Researcher: The starting design is a 115-residue nanobody against a carbon-phosphorus lyase complex subunit from Grimontia hollisae.

Target: MSNITAGFDSPVHDAQQVFRKLMEAMSRPGKCVSLDHSTQFGTASSAATQVLLTLADNTTRLWLSRLFSADEALIENVRFHCASPVVAKKSQSAFALIKGDEPESLEGFSFGDEIYPDRSTTLILEVGGFDGGVALSFTGPGIKAPESLFVKGLNSSLLASLMAHRGAFPQGVDILLTAGNDVVAIPRSTELTLMSEEAACM

Starting design: EVQLVESGGGLVQTGDSLRLSCAASGSNVDYMLFAWFRQAPGKQRELVARVWPLIGPTYADFAKVRFTISRDTAKQTVYLQMSSLRPEDTAVYYCAVMGADSDYWGQGTQVTVSS

Co-folded model of the target and the binder:
Amino acid sequence: MSNITAGFDSPVHDAQQVFRKLMEAMSRPGKCVSLDHSTQFGTASSAATQVLLTLADNTTRLWLSRLFSADEALIENVRFHCASPVVAKKSQSAFALIKGDEPESLEGFSFGDEIYPDRSTTLILEVGGFDGGVALSFTGPGIKAPESLFVKGLNSSLLASLMAHRGAFPQGVDILLTAGNDVVAIPRSTELTLMSEEAACM
Amino acid sequence: EVQLVESGGGLVQTGDSLRLSCAASGSNVDYMLFAWFRQAPGKQRELVARVWPLIGPTYADFAKVRFTISRDTAKQTVYLQMSSLRPEDTAVYYCAVMGADSDYWGQGTQVTVSS
């Protein structure tokens, strides 16, 4: 049974608003940025849905982690609203939508090159929230002082892959963490350190 | 603060190719959206192409086949490769960077295509 959810109320205007919010997130890695719309495809958060509505189209292939690949409502809505083809191979994807509590790895995604860094896969990593869980410290370009963030709902294998996976700049992948209406960016140039709970709670 | 310097414009003939360059300097330019716009005399400025790290290049309809935007992050430079130029491509071409809070514009470079 087809369950097409409404996309943006004002597609051009709303996509432009979300696009500027995503630019804000990318320029302030580790900062939580709230997206203003409430549409939601299947079990993907409203934030992940708004990212797809804004950035994905028929030229951007989408890879889905196991739980999302079984989400028929998500797939139908992505097809209807974005026309983004779903692909089986990580290396063929422009976007990957990954459920953060799955045992998954960043290995196999496209890392781009120095001249065409936008040929890398952008990872949309759905997490449980930013109000608990592991504490991560963010350092690198665009960060004046170390930023910290709590992240819930990360599988331990995926967390290990995130911590190990840095690529040689400008090669790498960019990551958008999503939960509810919120997005946090981890550009490929951002260093992550796993923090003790005491240090993060200052 | 971002500073943009365009170069590569000039007078060419119909059918020729031309590559425009935009050198950028400033903090956080690597994460910003770069775009080329153009403005013919008496016309409104129009988007030609744009590129941003999270998405591939996008183009206006008139540019999709003939123009290519690319980015060299090591040199902090964005290019617009224009081929099969036509007289209607005559315009001042502007490099722009769009950030979260502010947009930045270059001085423009003139492209003139003779028939």

How does it sit?

Modeller: The prediction cannot place it reliably. All structures and binding changes here are computed, not measured. Residues are numbered sequentially along each chain, without an antibody scheme.

Researcher: Up, down or flat: binding after Asp101Gln in CDR3?

Modeller: Flat, as predicted, so the start remains the baseline, our best design so far. With or without this negative charge, the nanobody has no settled position.

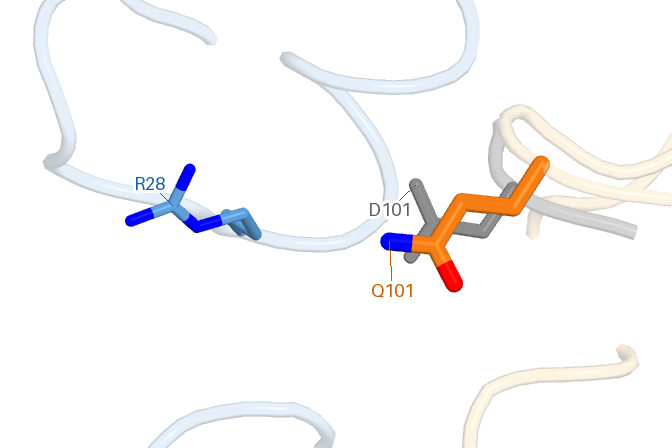
Asp101Gln near target Arg28, with the old side chain gray, the new one orange and the target blue. Dashes in these pictures mark polar contacts in a single prediction; the discussion ignores those that don't recur across predictions.

Researcher: What does Pro53Tyr in CDR2 do to the strength of the complex?

Modeller: It strengthens the modelled complex and joins the baseline. The nanobody now has a defined position, with Tyr53 lying against target Met26 and Asp174 and hydrogen bonding to target Arg188. A large ring with a polar tip plausibly suits this mixed surface.

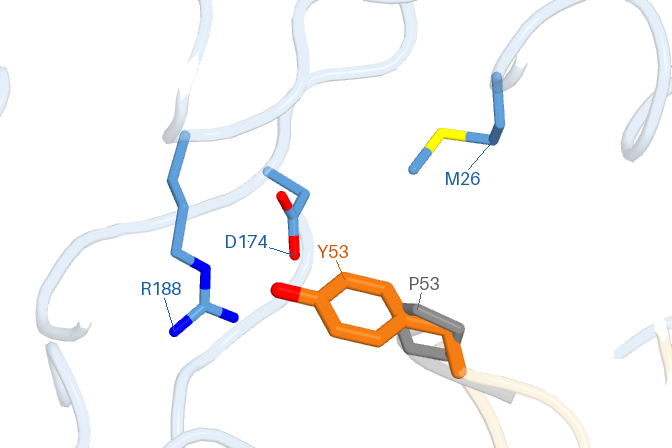
Pro53Tyr with target Met26, Asp174 and Arg188.

Researcher: Is Trp52Phe, next door, a better or poorer binder than the baseline?

Modeller: Far poorer in the prediction, so tryptophan stays. It covers a hydrophobic patch formed by the target's helical Phe19, Leu22, Met23, Met26 and Leu55. With the smaller ring, placement becomes uncertain, suggesting that Trp52 is an anchor.

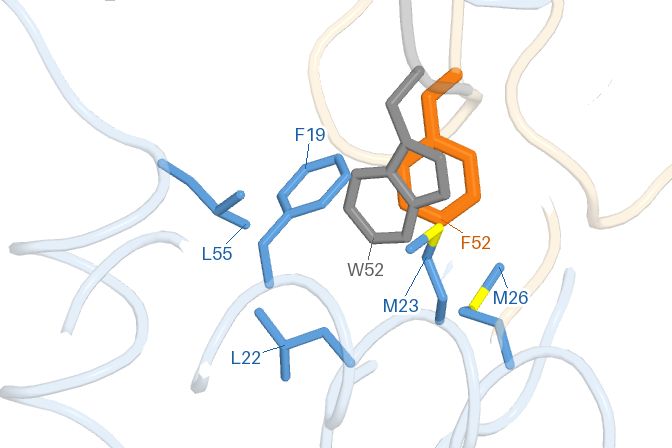
Trp52Phe with target Phe19, Leu22, Met23, Met26 and Leu55.

Researcher: How does Gly99Val in CDR3 affect recognition of the target?

Modeller: Predicted recognition suffers badly, and the mutation is dropped. The Gly99 backbone hydrogen bonds to target Arg20, while the variant cannot be placed reliably. Valine's branched side chain may crowd or reshape the loop.

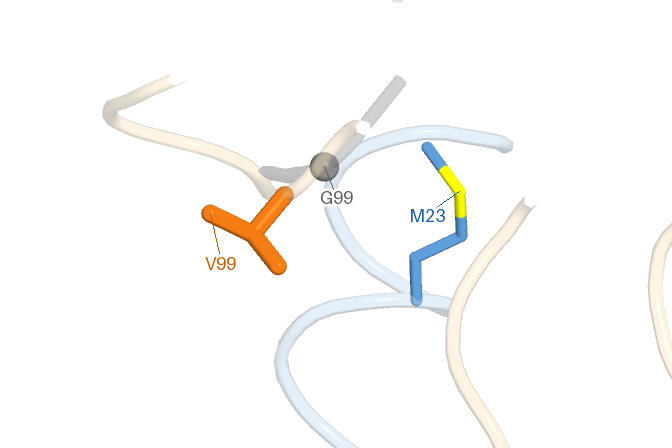
Gly99Val with target Met23.

Researcher: What verdict would you give Asn28Arg in CDR1?

Modeller: Unfavourable; computed binding falls, so Asn28 stays. It rests against target Ser27. Arginine keeps that contact, hydrogen bonds to the serine's backbone and reaches target Gly142. However, binder Tyr53 trades packing against target Met26 for Arg188, which may outweigh those gains.

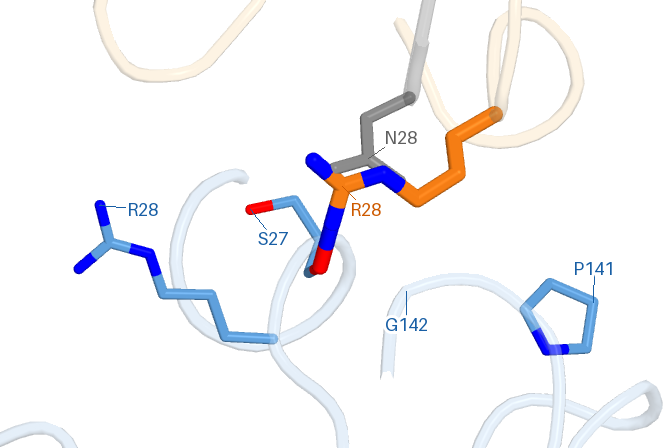
Binder Asn28Arg with target Ser27, Arg28, Pro141 and Gly142.

Researcher: Up, down or flat after Tyr53Phe?

Modeller: Predicted binding is down, so tyrosine stays. Without its hydroxyl, the ring loses the hydrogen bond to target Arg188 and leaves Met26 and Asp174, lying instead against Pro117, Asp118 and Arg188. Binder Trp52 also loses target Leu55. The hydroxyl probably helps orient the interface.

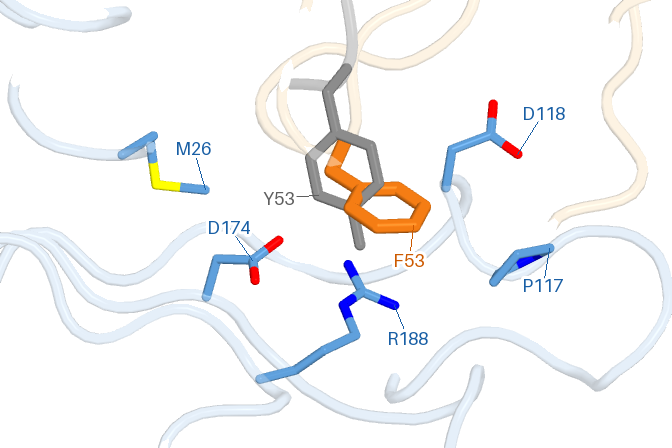
Tyr53Phe with target Met26, Pro117, Asp118, Asp174 and Arg188.

Researcher: What does Ile55Gly in CDR2 do to the complex?

Modeller: It strengthens it in the model and is carried forward. Isoleucine sits against target Phe19, Leu55 and Phe95, whereas glycine only grazes Leu55, Thr60 and Phe95. Binder Arg50 now meets target Phe19 and hydrogen bonds to Gln16, and binder Leu33 reaches target Met23. Some contacts go, including binder Tyr31's hydrogen bond to target Ser189, but removing bulk seems to allow a better fit against the helix.

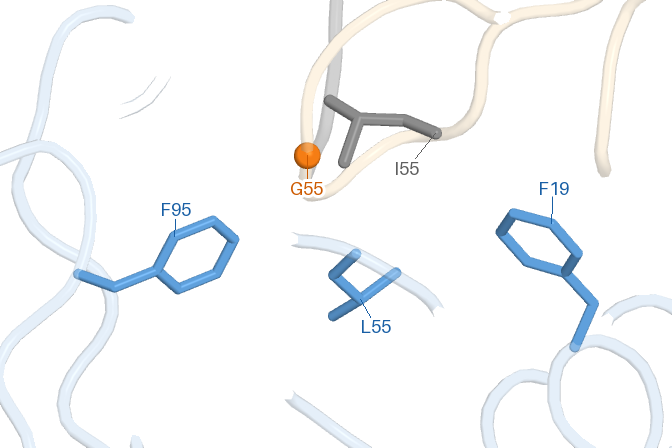
Binder Ile55Gly with target Phe19, Leu55 and Phe95.

Researcher: Is Tyr31Leu+Met98Leu, in CDR1 and CDR3, a better or poorer binder?

Modeller: Far poorer, the model predicts, and neither mutation is kept. Tyr31 rests on target Met26, while Leu31 finds no lasting partner. Position 98 only brushes the target either way. Losing the ring is a plausible cause, but this trial cannot separate the mutations.

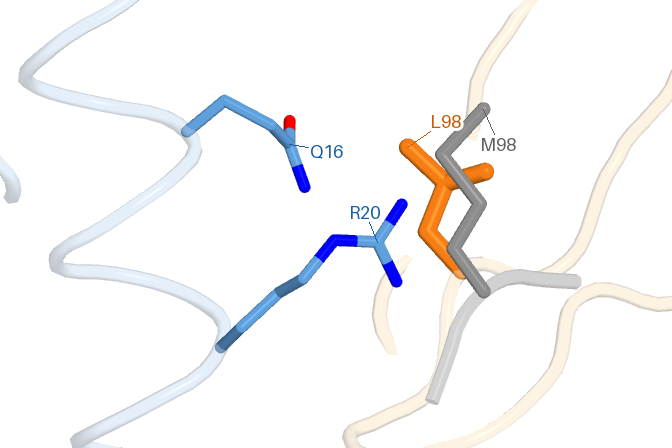
Met98Leu with target Gln16 and Arg20.

Researcher: Could you help me understand how Val29Leu+Ser102Asp, also in CDR1 and CDR3, affects recognition?

Modeller: Predicted recognition improves, and both enter the baseline. Neither position touches the target consistently, before or after, so the contacts do not explain the gain, and neither mutation can take the credit alone.

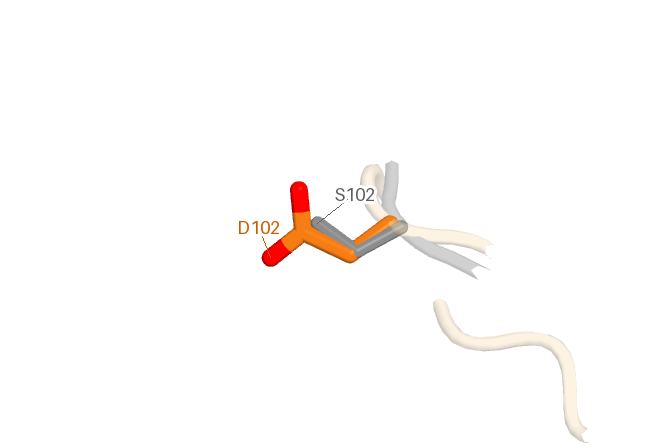
Ser102Asp, with no target residue close enough to draw.

Researcher: What is your verdict on Gly55Val?

Modeller: Strongly unfavourable; modelled binding drops sharply, so glycine stays. Valine makes fuller contact with target Leu55, but binder Arg50 loses its hydrogen bond to target Gln16 and its packing with Phe19, and binder Leu33 loses target Met23. Those are the contacts that arrived with glycine.

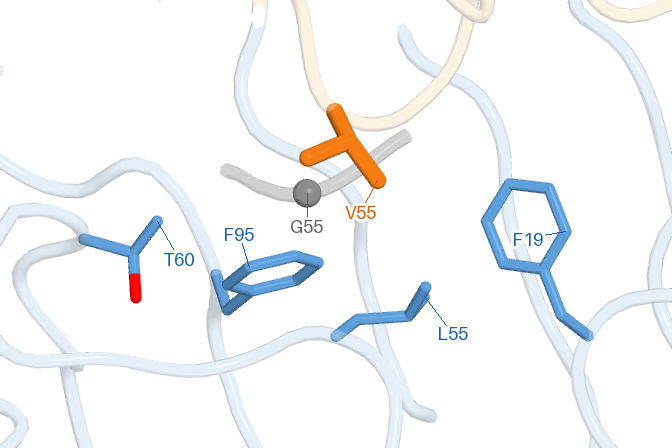
Binder Gly55Val with target Phe19, Leu55, Thr60 and Phe95.

Researcher: Up, down or flat after Tyr31Asn?

Modeller: Down in the prediction, leaving the baseline unchanged. Tyrosine's packing against target Met26 gives way to glancing contact with Met23, Met26 and Ser27. Despite gains elsewhere, binder Tyr53 loses its hydrogen bonds to target Asp174 and Arg188, so Tyr31 may help position it.

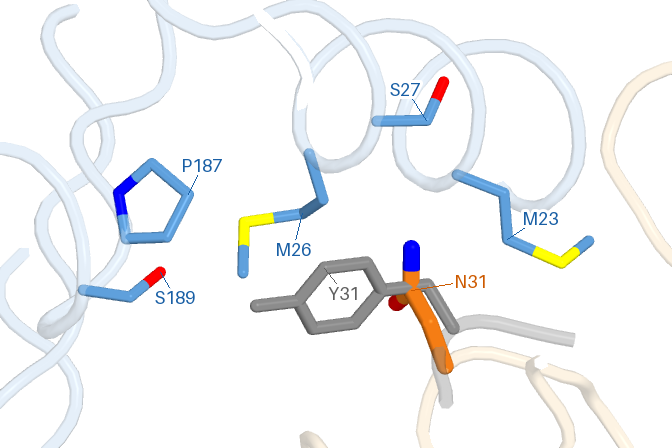
Tyr31Asn with target Met23, Met26, Ser27, Pro187 and Ser189.

Researcher: What does Trp52Met do to the strength of the complex?

Modeller: It greatly weakens the predicted complex and is discarded. Without tryptophan across the target's hydrophobic patch, no dependable placement emerges. Methionine is hydrophobic too, so the ring's breadth and rigidity probably matter.

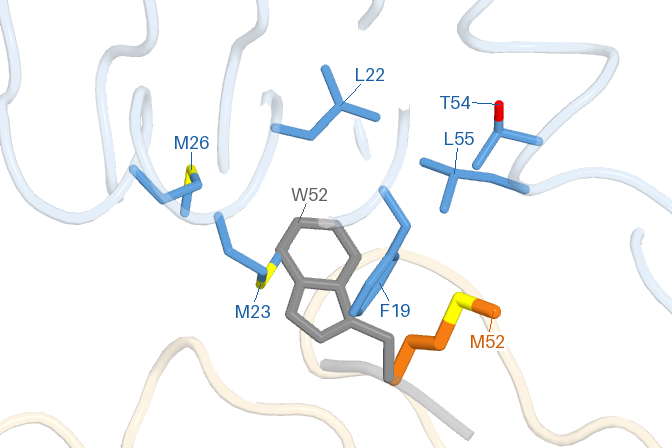
Trp52Met with target Phe19, Leu22, Met23, Met26, Thr54 and Leu55.

Researcher: On the current baseline, does Trp52Phe give a better or poorer binder?

Modeller: A poorer one, by prediction, so Trp52 stays. Phenylalanine holds target Phe19, Leu22, Met23 and Leu55 but misses Met26, apparently too small to span the patch. The penalty is milder than before, perhaps because the surrounding interface offers more support.

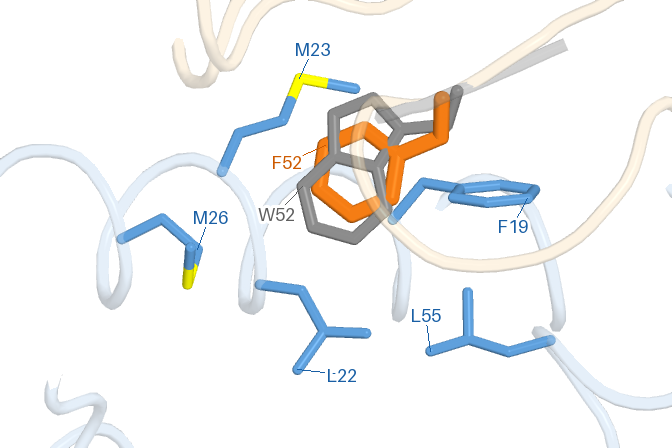
Trp52Phe with target Phe19, Leu22, Met23, Met26 and Leu55.

Researcher: How does Trp52Phe+Gly55Ser affect recognition?

Modeller: Computed recognition suffers badly, and the pair is dropped. Phe52 again misses target Met26, while Ser55 settles against target Leu55. Binder Arg50 loses its hydrogen bond to target Gln16, and binder Leu54 loses target Thr122. The fall exceeds that for Trp52Phe alone, suggesting that even serine is costly here.

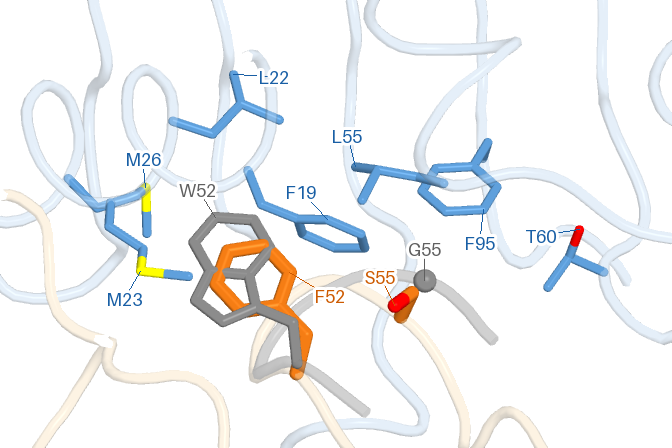
Binder Trp52Phe+Gly55Ser with target Phe19, Leu22, Met23, Met26, Leu55, Thr60 and Phe95.

Researcher: What verdict would you give Leu33Asn+Gly55Ile?

Modeller: Very unfavourable; expected binding falls steeply, and neither is kept. Leu33, in CDR1, lies against target Phe19 and Met23, whereas the variant has no clear position. A polar amide on that hydrophobic surface and bulk at binder position 55 could both contribute.

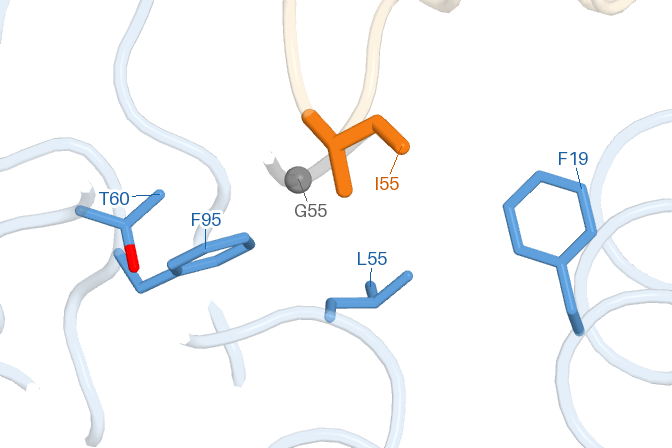
Binder Gly55Ile with target Phe19, Leu55, Thr60 and Phe95.

Researcher: Up, down or flat after Gly55Ile alone?

Modeller: Far down in the model, so glycine stays. Isoleucine regains its packing with target Phe19, Leu55 and Phe95, but binder Arg50 and Leu33 lose the same contacts as with valine. Packing here seems to come at the expense of more useful contacts nearby.

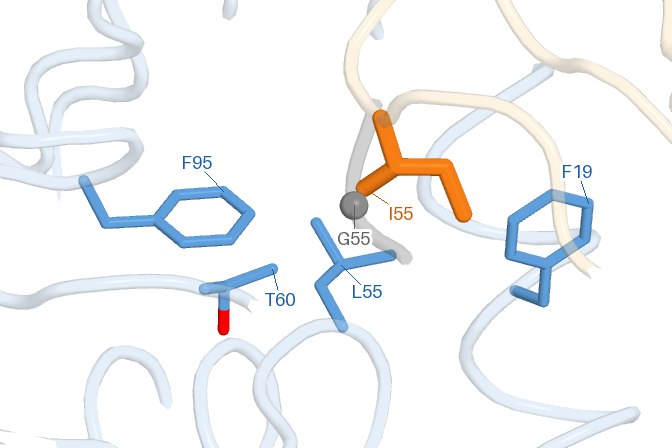
Binder Gly55Ile with target Phe19, Leu55, Thr60 and Phe95.

Researcher: What does Leu54Asp in CDR2 do to the complex?

Modeller: It severely weakens it in the prediction and is not kept. Leucine nestles against target Leu55, Thr122 and Asp174; with aspartate, placement is uncertain. Burying a negative charge beside that target aspartate is a likely cause.

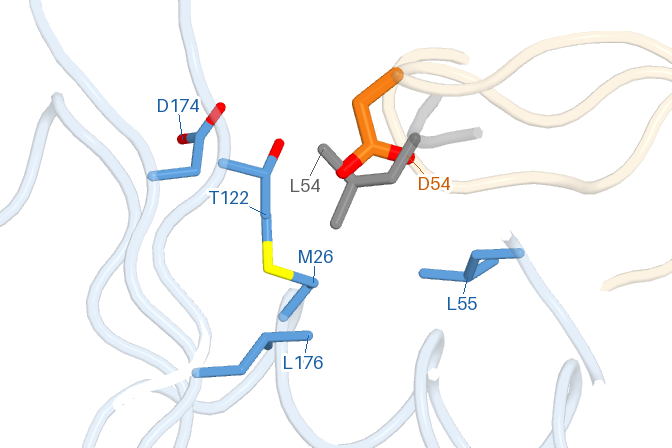
Leu54Asp, laid onto the earlier design's pose, with target Met26, Leu55, Thr122, Asp174 and Leu176.

Researcher: Which design is best overall?

Modeller: The one carrying Val29Leu+Pro53Tyr+Ile55Gly+Ser102Asp. It is predicted to bind far better than the start, with a confidently modelled interface.

Final design: EVQLVESGGGLVQTGDSLRLSCAASGSNLDYMLFAWFRQAPGKQRELVARVWYLGGPTYADFAKVRFTISRDTAKQTVYLQMSSLRPEDTAVYYCAVMGADDDYWGQGTQVTVSS

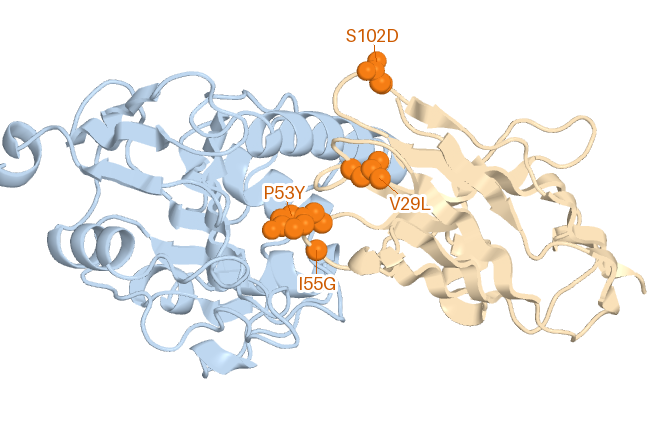
The final complex, with the target pale blue, the binder pale orange and side chains that differ from the start as orange spheres.

Researcher: What does this target want from a binder?

Modeller: The predictions favour hydrophobic cover for target Phe19, Leu22, Met23 and Met26, centred on the binder's broad Trp52 and flanked by Leu33 and Tyr31. They favour tyrosine at binder position 53, hydrogen bonding to target Asp174 and Arg188, a nonpolar leucine at 54, and glycine at 55, which appears to let binder Arg50 engage target Gln16 and Phe19. In CDR3, the Gly99 backbone and an Asp103 salt bridge hold target Arg20. Binder Leu29 and Asp102 are favoured as a pair, for unclear reasons.

On the binder, the predictions disfavour smaller residues at 31 or 52, losing the hydroxyl at 53, aspartate at 54, arginine at 28, and added bulk at 55 or 99. An extra contact is worth judging by what it displaces elsewhere.